Nanobody design against restriction endonuclease subunit S

The target was a bacterial restriction endonuclease subunit S, possibly just one domain of it.

Target sequence: MSDNKTCNTKKNQIVKLGDILEVLTDYHSNGSYKTLKENVTLLEQPNFAIMIRTTNFEKNDFRKNLIYINQQAYNFLSKSKVLHQDILINKIANAGAVYFMPRLDKPVSLGMNLFLLRIKKTIISILFFTY

The site included a helical stretch (Y33, K34, K37, E38), a hydrophobic patch (L42, I67), and polar R53, T54, T55 and N113 near I92 and M112. The binder was a nanobody, numbered sequentially rather than by an antibody scheme.

Starting sequence: QVQLVESGGGLVQPGRSLRLSCAASGYILSDSESAWYRQAPGKQRELVASIFPDGETIYADSVKGRFTISRDNGKNTVYLQMNSLKPEDTAVYYCNVDELSYWGQGTQVTVSS

A model of the two together, with the target as the first chain:
């Protein structure tokens, strides 16, 4: 009876995006561009956290050509820390492309050309139990 | 595909001016930081200037007052106006976007008498 539960629980509702998101943010939410440039140094050698960029997804490269930031910069960018399975949206080159953040071995910070979306845990729980 | 094409370099005498251009395709310059870097032989690449979506700019101390970064959103092009050029400005100049991700091929600027 695979179709029974879909029919019984199906309903259409119009909801505002803000009602389902825990986080909607970007790099600039952490301050002015000048302040960010003064407080965040991009590093080509391994360090505390990875700065995730559109390039990591577009080239499928999470190992070789990474950009890093130190712990102070990671904490400064407090509003745009990235978690496993966050939804990232390309703002620029392939605008509107949607990515899912994989698990990496370091803390992850959002690059300036991505939007970050995170769905509320309560909404995820409802989806598991309703559908 | 992101492509950046620099132009405008050349050989000039000290005190003269050059204007560099970086035309972008596959990347919207008005929505992100664009930067000029330069690299002299045997030296590390260094930031020269950045322009941000809101039009704010940042310059290296060595070029403040002489160089001006600007952007034409209609042409999707970023410029570097270089006035009062000095021999120490001799370098390959690179356009960069997306946090060190995409680079142009570079354009040579040589300031020599």
């Amino acid at each position: 009876m695979s179709d029974n539960k879909t029919c019984n629980t199906k309903k259409n509702q119009i909801v505002k995006l803000g009602d389902i998101l825990e986080v909607l943010t970007d790099y600039h939410s952490n301050g002015s561009y000048k302040t960010l440039k003064e407080n965040v140094t991009l590093l080509e050698q391994p360090n505390f956290a990875i700065m995730i960029r559109t390039t990591n997804f577009e080239k499928n490269d999470f190992r070789k050509n990474l950009i890093y930031i130190n712990q102070q910069a990671y904490n400064f960018l407090s509003k745009s820390k990235v978690l496993h399975q966050d939804i990232l949206i390309n703002k620029i080159a392939n605008a509107g492309a949607v990515y899912f953040m994989p698990r990496l071995d370091k803390p992850v910070s959002l690059g300036m050309n991505l939007f970050l979306l995170r769905i509320k845990k309560t909404i995820i729980s409802i989806l598991f139990f309703t559908y | 595909q992101v492509q950046l094409v620099e132009s405008g370099g050349g050989l000039v005498q000290p005190g003269r001016s050059l204007r560099l251009s970086c035309a972008a395709s596959g990347y919207i310059l008005s929505d992100s930081e664009s930067a000029w870097y330069r690299q002299a032989p045997g030296k590390q690449r260094e930031l020269v200037a950045s322009i941000f979506p809101d039009g704010e700019t940042i310059y290296a101390d060595s070029v403040k007052g002489r160089f001006t970064i600007s952007r034409d959103n209609g042409k999707n092009t970023v410029y570097l106006q270089m006035n009062s050029l000095k021999p120490e400005d001799t370098a390959v100049y690179y356009c960069n976007v997306d946090e060190l991700s995409y680079w142009g091929q570079g354009t040579q600027v040589t300031v020599s008498s």

All structures and outcomes here were computed, not measured. Each trial altered the incumbent, the best design up to that point.

The first trial was E56I+E99F. Binder E56 in CDR2 lay against target K34, while E99 in CDR3 touched target L42, R53, G111 and M112 and hydrogen-bonded to the M112 backbone. The pair was predicted to be strongly destabilizing for binding. No reliable complex emerged. Phenylalanine cannot make a side-chain hydrogen bond and may have been too bulky, though the swaps were not tested separately.

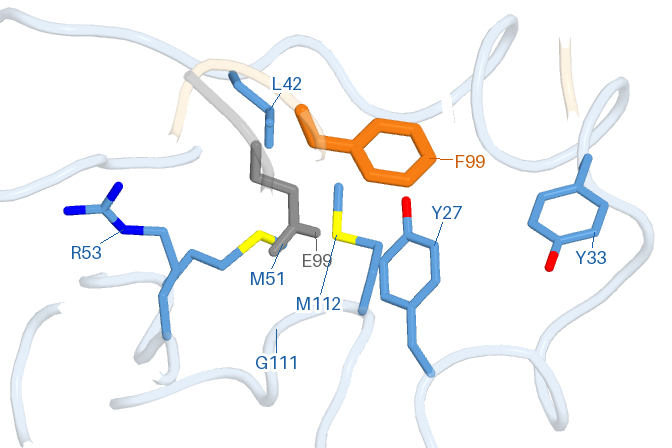
E99F amid target L42, R53, G111 and M112, with the old side chain gray, the new one orange and target residues blue. Only one of the repeated predictions is pictured each time, with dashes for its possible hydrogen bonds; the text counts only contacts that most of the models share.

Next came D98L+S101Q in CDR3. Binder D98 hydrogen-bonded to target T54 and N113, and S101 to target R53 and T55. These swaps were expected to lower affinity sharply. The variant could not be placed with confidence. Leucine offers no polar group and glutamine is much longer than serine, so either may have upset this polar network.

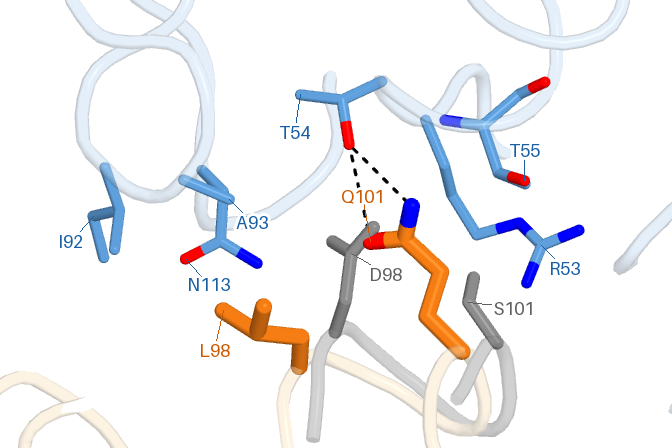
S101Q and D98L near target R53, T54, T55 and N113.

I28V+E56F changed binder I28 in CDR1, which only grazed target I92, and E56, beside target K34. The modelled interaction was preserved. V28 remained marginal and F56 reached target Y33 as well as K34. Binder R45 gained a salt bridge to target E44, while I58 lost K34. With no net gain, the starting design stayed.

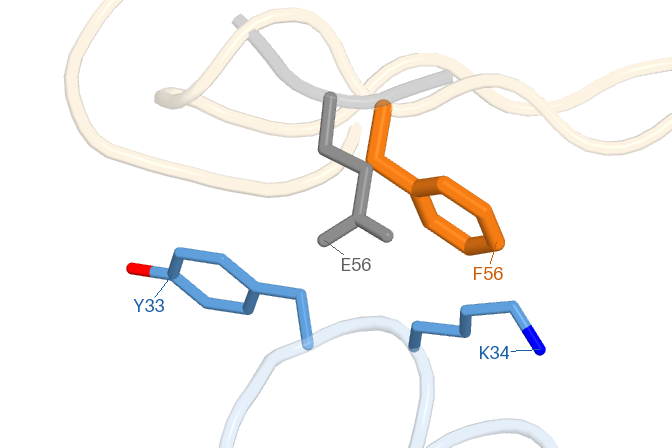
E56F beside target Y33 and K34.

S32G+I58G removed two binder side chains: S32 touched target I92 and hydrogen-bonded to N113, and I58 rested on target K34 and K37. Predicted binding was diminished. G32 merely brushed target M112 and N113, and G58 made no lasting contact. Lost packing and a more flexible backbone were plausible causes.

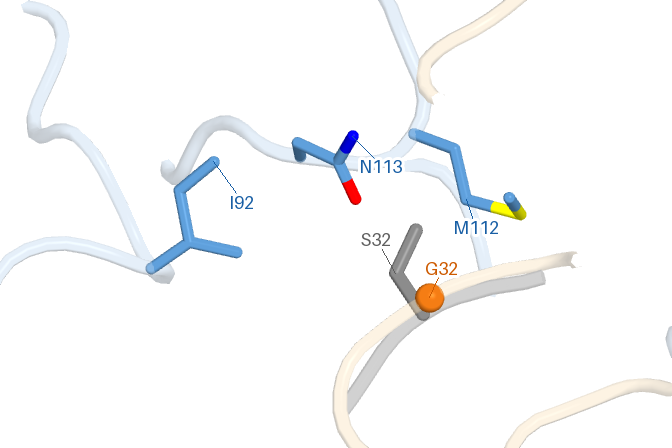
S32G near target I92, M112 and N113.

In F52D+E99Q, binder F52 in CDR2 had covered target Y33 and K37, and E99 had sat among target L42, R53, G111 and M112. Affinity was estimated to be higher, and this variant became the incumbent. Q99 kept the hydrogen bond to the M112 backbone, suggesting that the charge was dispensable. D52 still touched target Y33, which lost contact with binder P53 and D54 but gained hydrogen bonds from binder E33 and S50. Removing the phenyl ring may have let those partners reach the tyrosine.

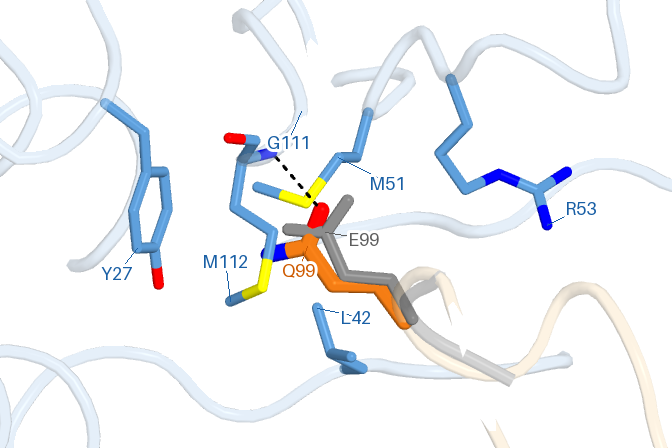
E99Q among target L42, R53, G111 and M112.

E33R+L100Q followed. Binder E33 in CDR1 formed a salt bridge with target K37 and contacted Y33 and M112, while L100 in CDR3 nestled against target L42 and I67. The prediction was a severe destabilization of binding. No dependable pose was found. Arginine would put positive charge beside a lysine, and glutamine would bring a polar group to a hydrophobic patch; either could have been responsible.

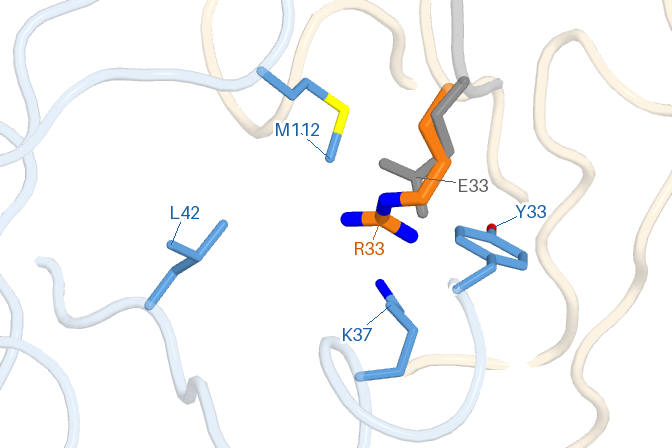
E33R, with the variant laid onto the earlier design's pose, near target Y33, K37 and M112.

I28V+D98S altered binder I28, at the fringe of target I92, and D98, bonded to target T54 and N113. It was expected to reduce affinity greatly. S98 held N113 but not T54, and V28 lost steady contact. Binder Y102 picked up T54, but binder E33 lost its hydrogen bond to target Y33. As I28V had been tolerated earlier, the short serine was the likelier cause.

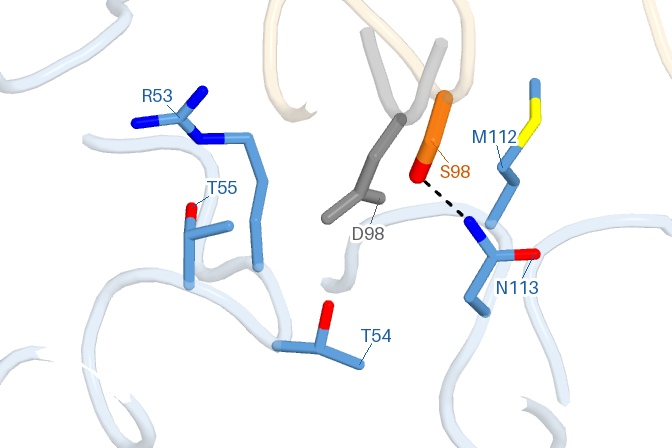
D98S near target T54 and N113.

Y27K+S32Q changed two CDR1 residues that leaned on target I92; binder Y27 also hydrogen-bonded to target N113. The computed interaction was much weakened. K27 made no stable contact, whereas Q32 kept I92 and bonded to N113. That suggested the missing aromatic ring mattered more, although glutamine's extra bulk could not be excluded.

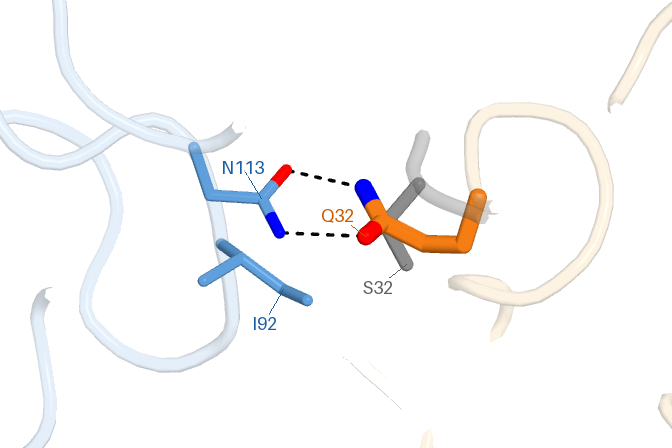
S32Q beside target I92 and N113.

The next trial was I58Y+D98N. Binder I58 now touched target Y33 and K37, and D98 still bonded to target T54 and N113. Predicted binding was enhanced, making this the incumbent. Y58 lay along target K37 and E38, where a broad ring could cover their aliphatic stems. N98, similar in size to aspartate, kept the same hydrogen-bond partners. Binder Q99 gained a backbone hydrogen bond to target R53 and S101 bonded to T55 again, while binder Y27 lost its bond to N113. Either swap could have supplied the gain.

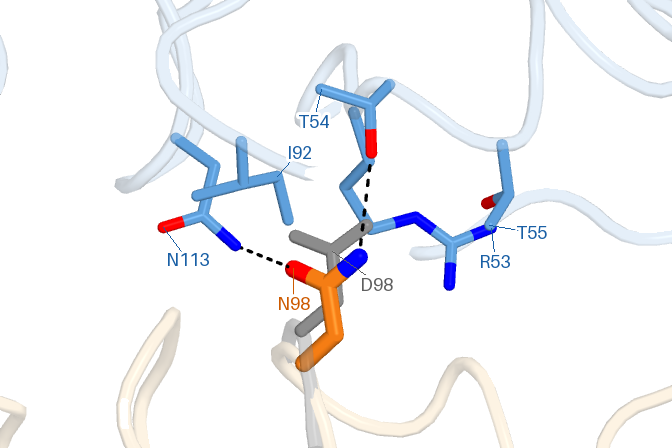
D98N near target R53, T54, T55 and N113.

D52F+L100G replaced binder D52, against target Y33, and L100, against target L42 and I67. Estimated affinity fell far below the incumbent's. G100 made only a backbone hydrogen bond to target R53, leaving the hydrophobic patch. F52 touched target Y33 and K37, but binder E33 and S50 lost their bonds to Y33. Both losses probably contributed.

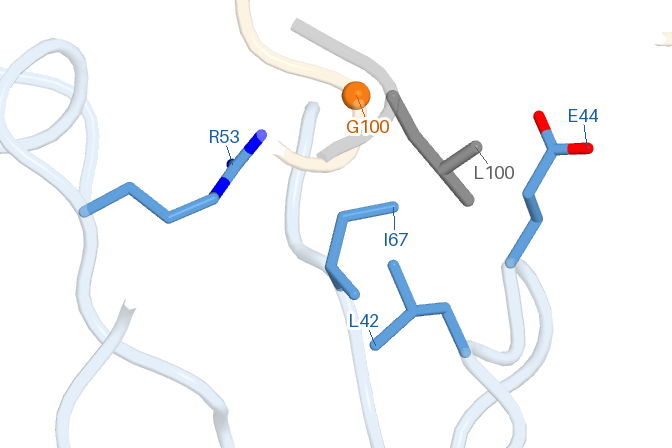
L100G near target L42, R53 and I67.

D52F+Y58I restored the starting residues in CDR2, where D52 met target Y33 and Y58 met target K37 and E38. The combination was predicted to destabilize binding markedly. I58 shifted to target K34 and K37, and with F52 the bonds from binder E33 and S50 to Y33 vanished again. Binder Y27 and S32 bonded to target N113 without making up the loss. Since N98 and Q99 remained, at least one of the earlier CDR2 swaps appeared important.

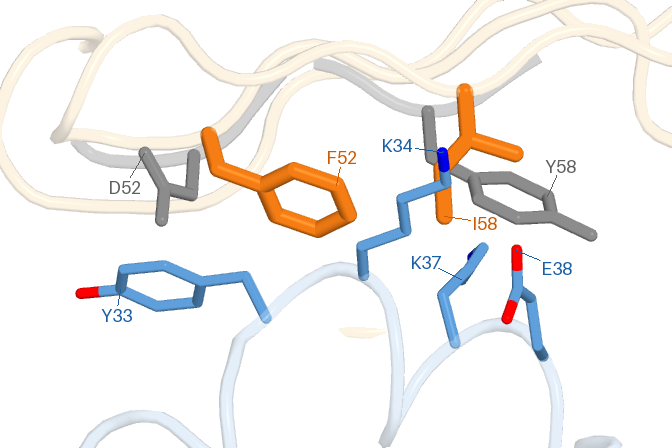
Y58I and D52F along target Y33, K34, K37 and E38.

D31L+T57E involved binder D31 in CDR1, on target I92, and T57 in CDR2, just within reach of target Y33. It was expected to leave affinity about intact, and the incumbent stayed. The new residues made the same contacts as the old, and binder S32 gained a bond to target N113. These positions seemed tolerant: even a leucine against I92 brought no evident benefit.

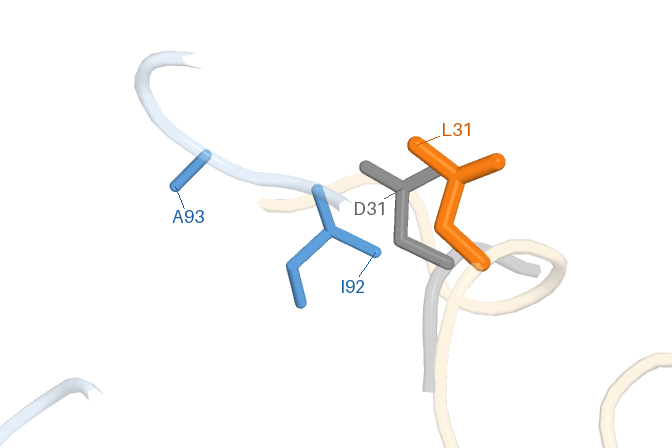
D31L beside target I92 and A93.

D52S+E56Y changed two binder acids, both then touching target Y33. The modelled interaction was weakened. S52 stayed on Y33 and Y56 met target K34 and K37, but binder E33 and S50 lost their bonds to Y33. Small size at 52 might therefore not be enough, or Y56 might have shifted the loop. Removing negative charge near the target's lysines could also have hurt.

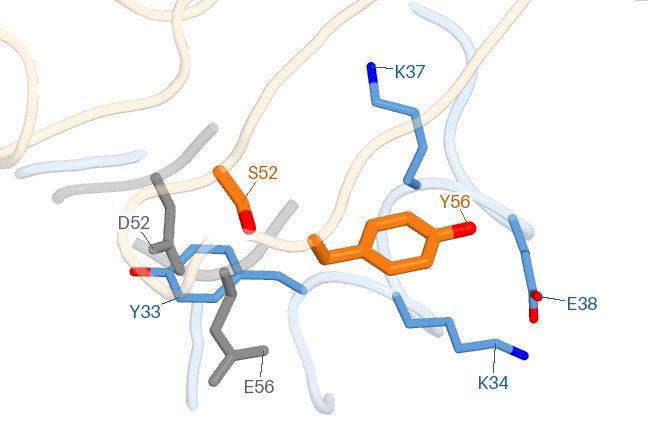
E56Y and D52S along target Y33, K34, K37 and E38.

In D31Y+Y58I, binder D31 had contacted target I92, and Y58 had spanned target K37 and E38. Predicted binding was greatly diminished. Y31 kept I92, while I58 touched target Y33, K34 and K37 but not E38. Both trials that reverted Y58 fared badly, which pointed to the tyrosine, although the bulk of Y31 may also have cost something.

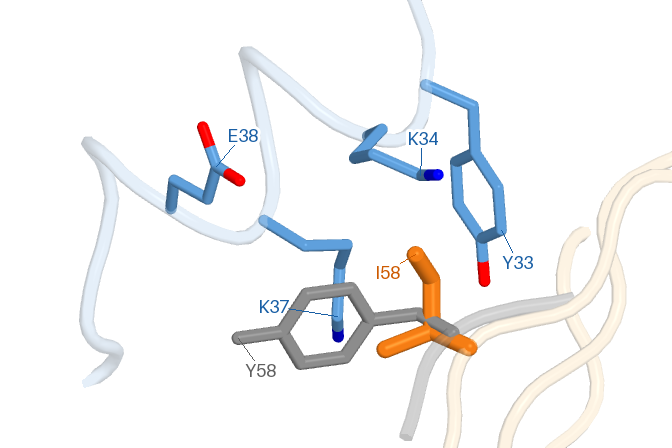
Y58I against target Y33, K34, K37 and E38.

S50T+N98S changed binder S50 in CDR2, hydrogen-bonded to target Y33, and N98, bonded to target T54 and N113. Affinity was estimated to be far lower than the incumbent's. Neither new residue kept a steady contact. Serine at 98 was probably too short again, and threonine's added methyl may have crowded position 50.

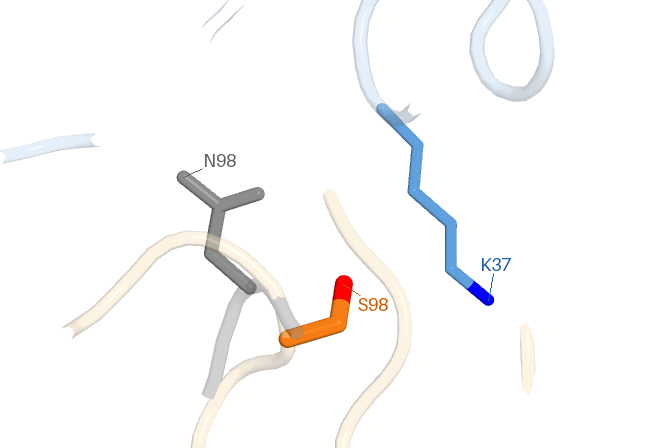
N98S, with the old binder laid onto the new pose and target K37 drawn.

The best design overall was F52D+I58Y+D98N+E99Q, predicted to bind far better than the start, with a confidently modelled interface.

Final sequence: QVQLVESGGGLVQPGRSLRLSCAASGYILSDSESAWYRQAPGKQRELVASIDPDGETYYADSVKGRFTISRDNGKNTVYLQMNSLKPEDTAVYYCNVNQLSYWGQGTQVTVSS

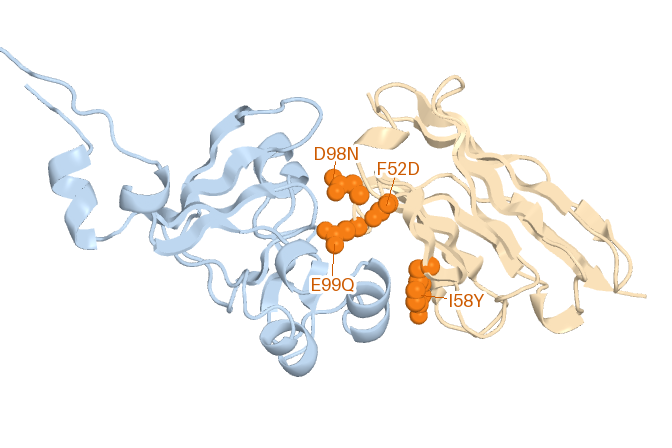
The final complex, with the target pale blue, the binder pale orange and the side chains that differ from the start as orange spheres.

Because swaps came in pairs, individual preferences were inferred. Along the target's helix, the predictions favored binder E33 paired with K37, E33 and S50 hydrogen-bonding to target Y33, aspartate at 52, and tyrosine at 58 across K37 and E38. In CDR3 they favored asparagine or aspartate at 98 to reach target T54 and N113, glutamine at 99 for the M112 backbone, leucine at 100 on L42 and I67, and a small serine at 101 for R53 and T55. Binder positions 28 and 57 looked permissive, and 31 accepted leucine.

The predictions argued against positive charge at binder 27 or 33, glycine at 32, 58 or 100, serine or leucine at 98, phenylalanine at 52 or 99, and swaps that broke the hydrogen bonds around target Y33.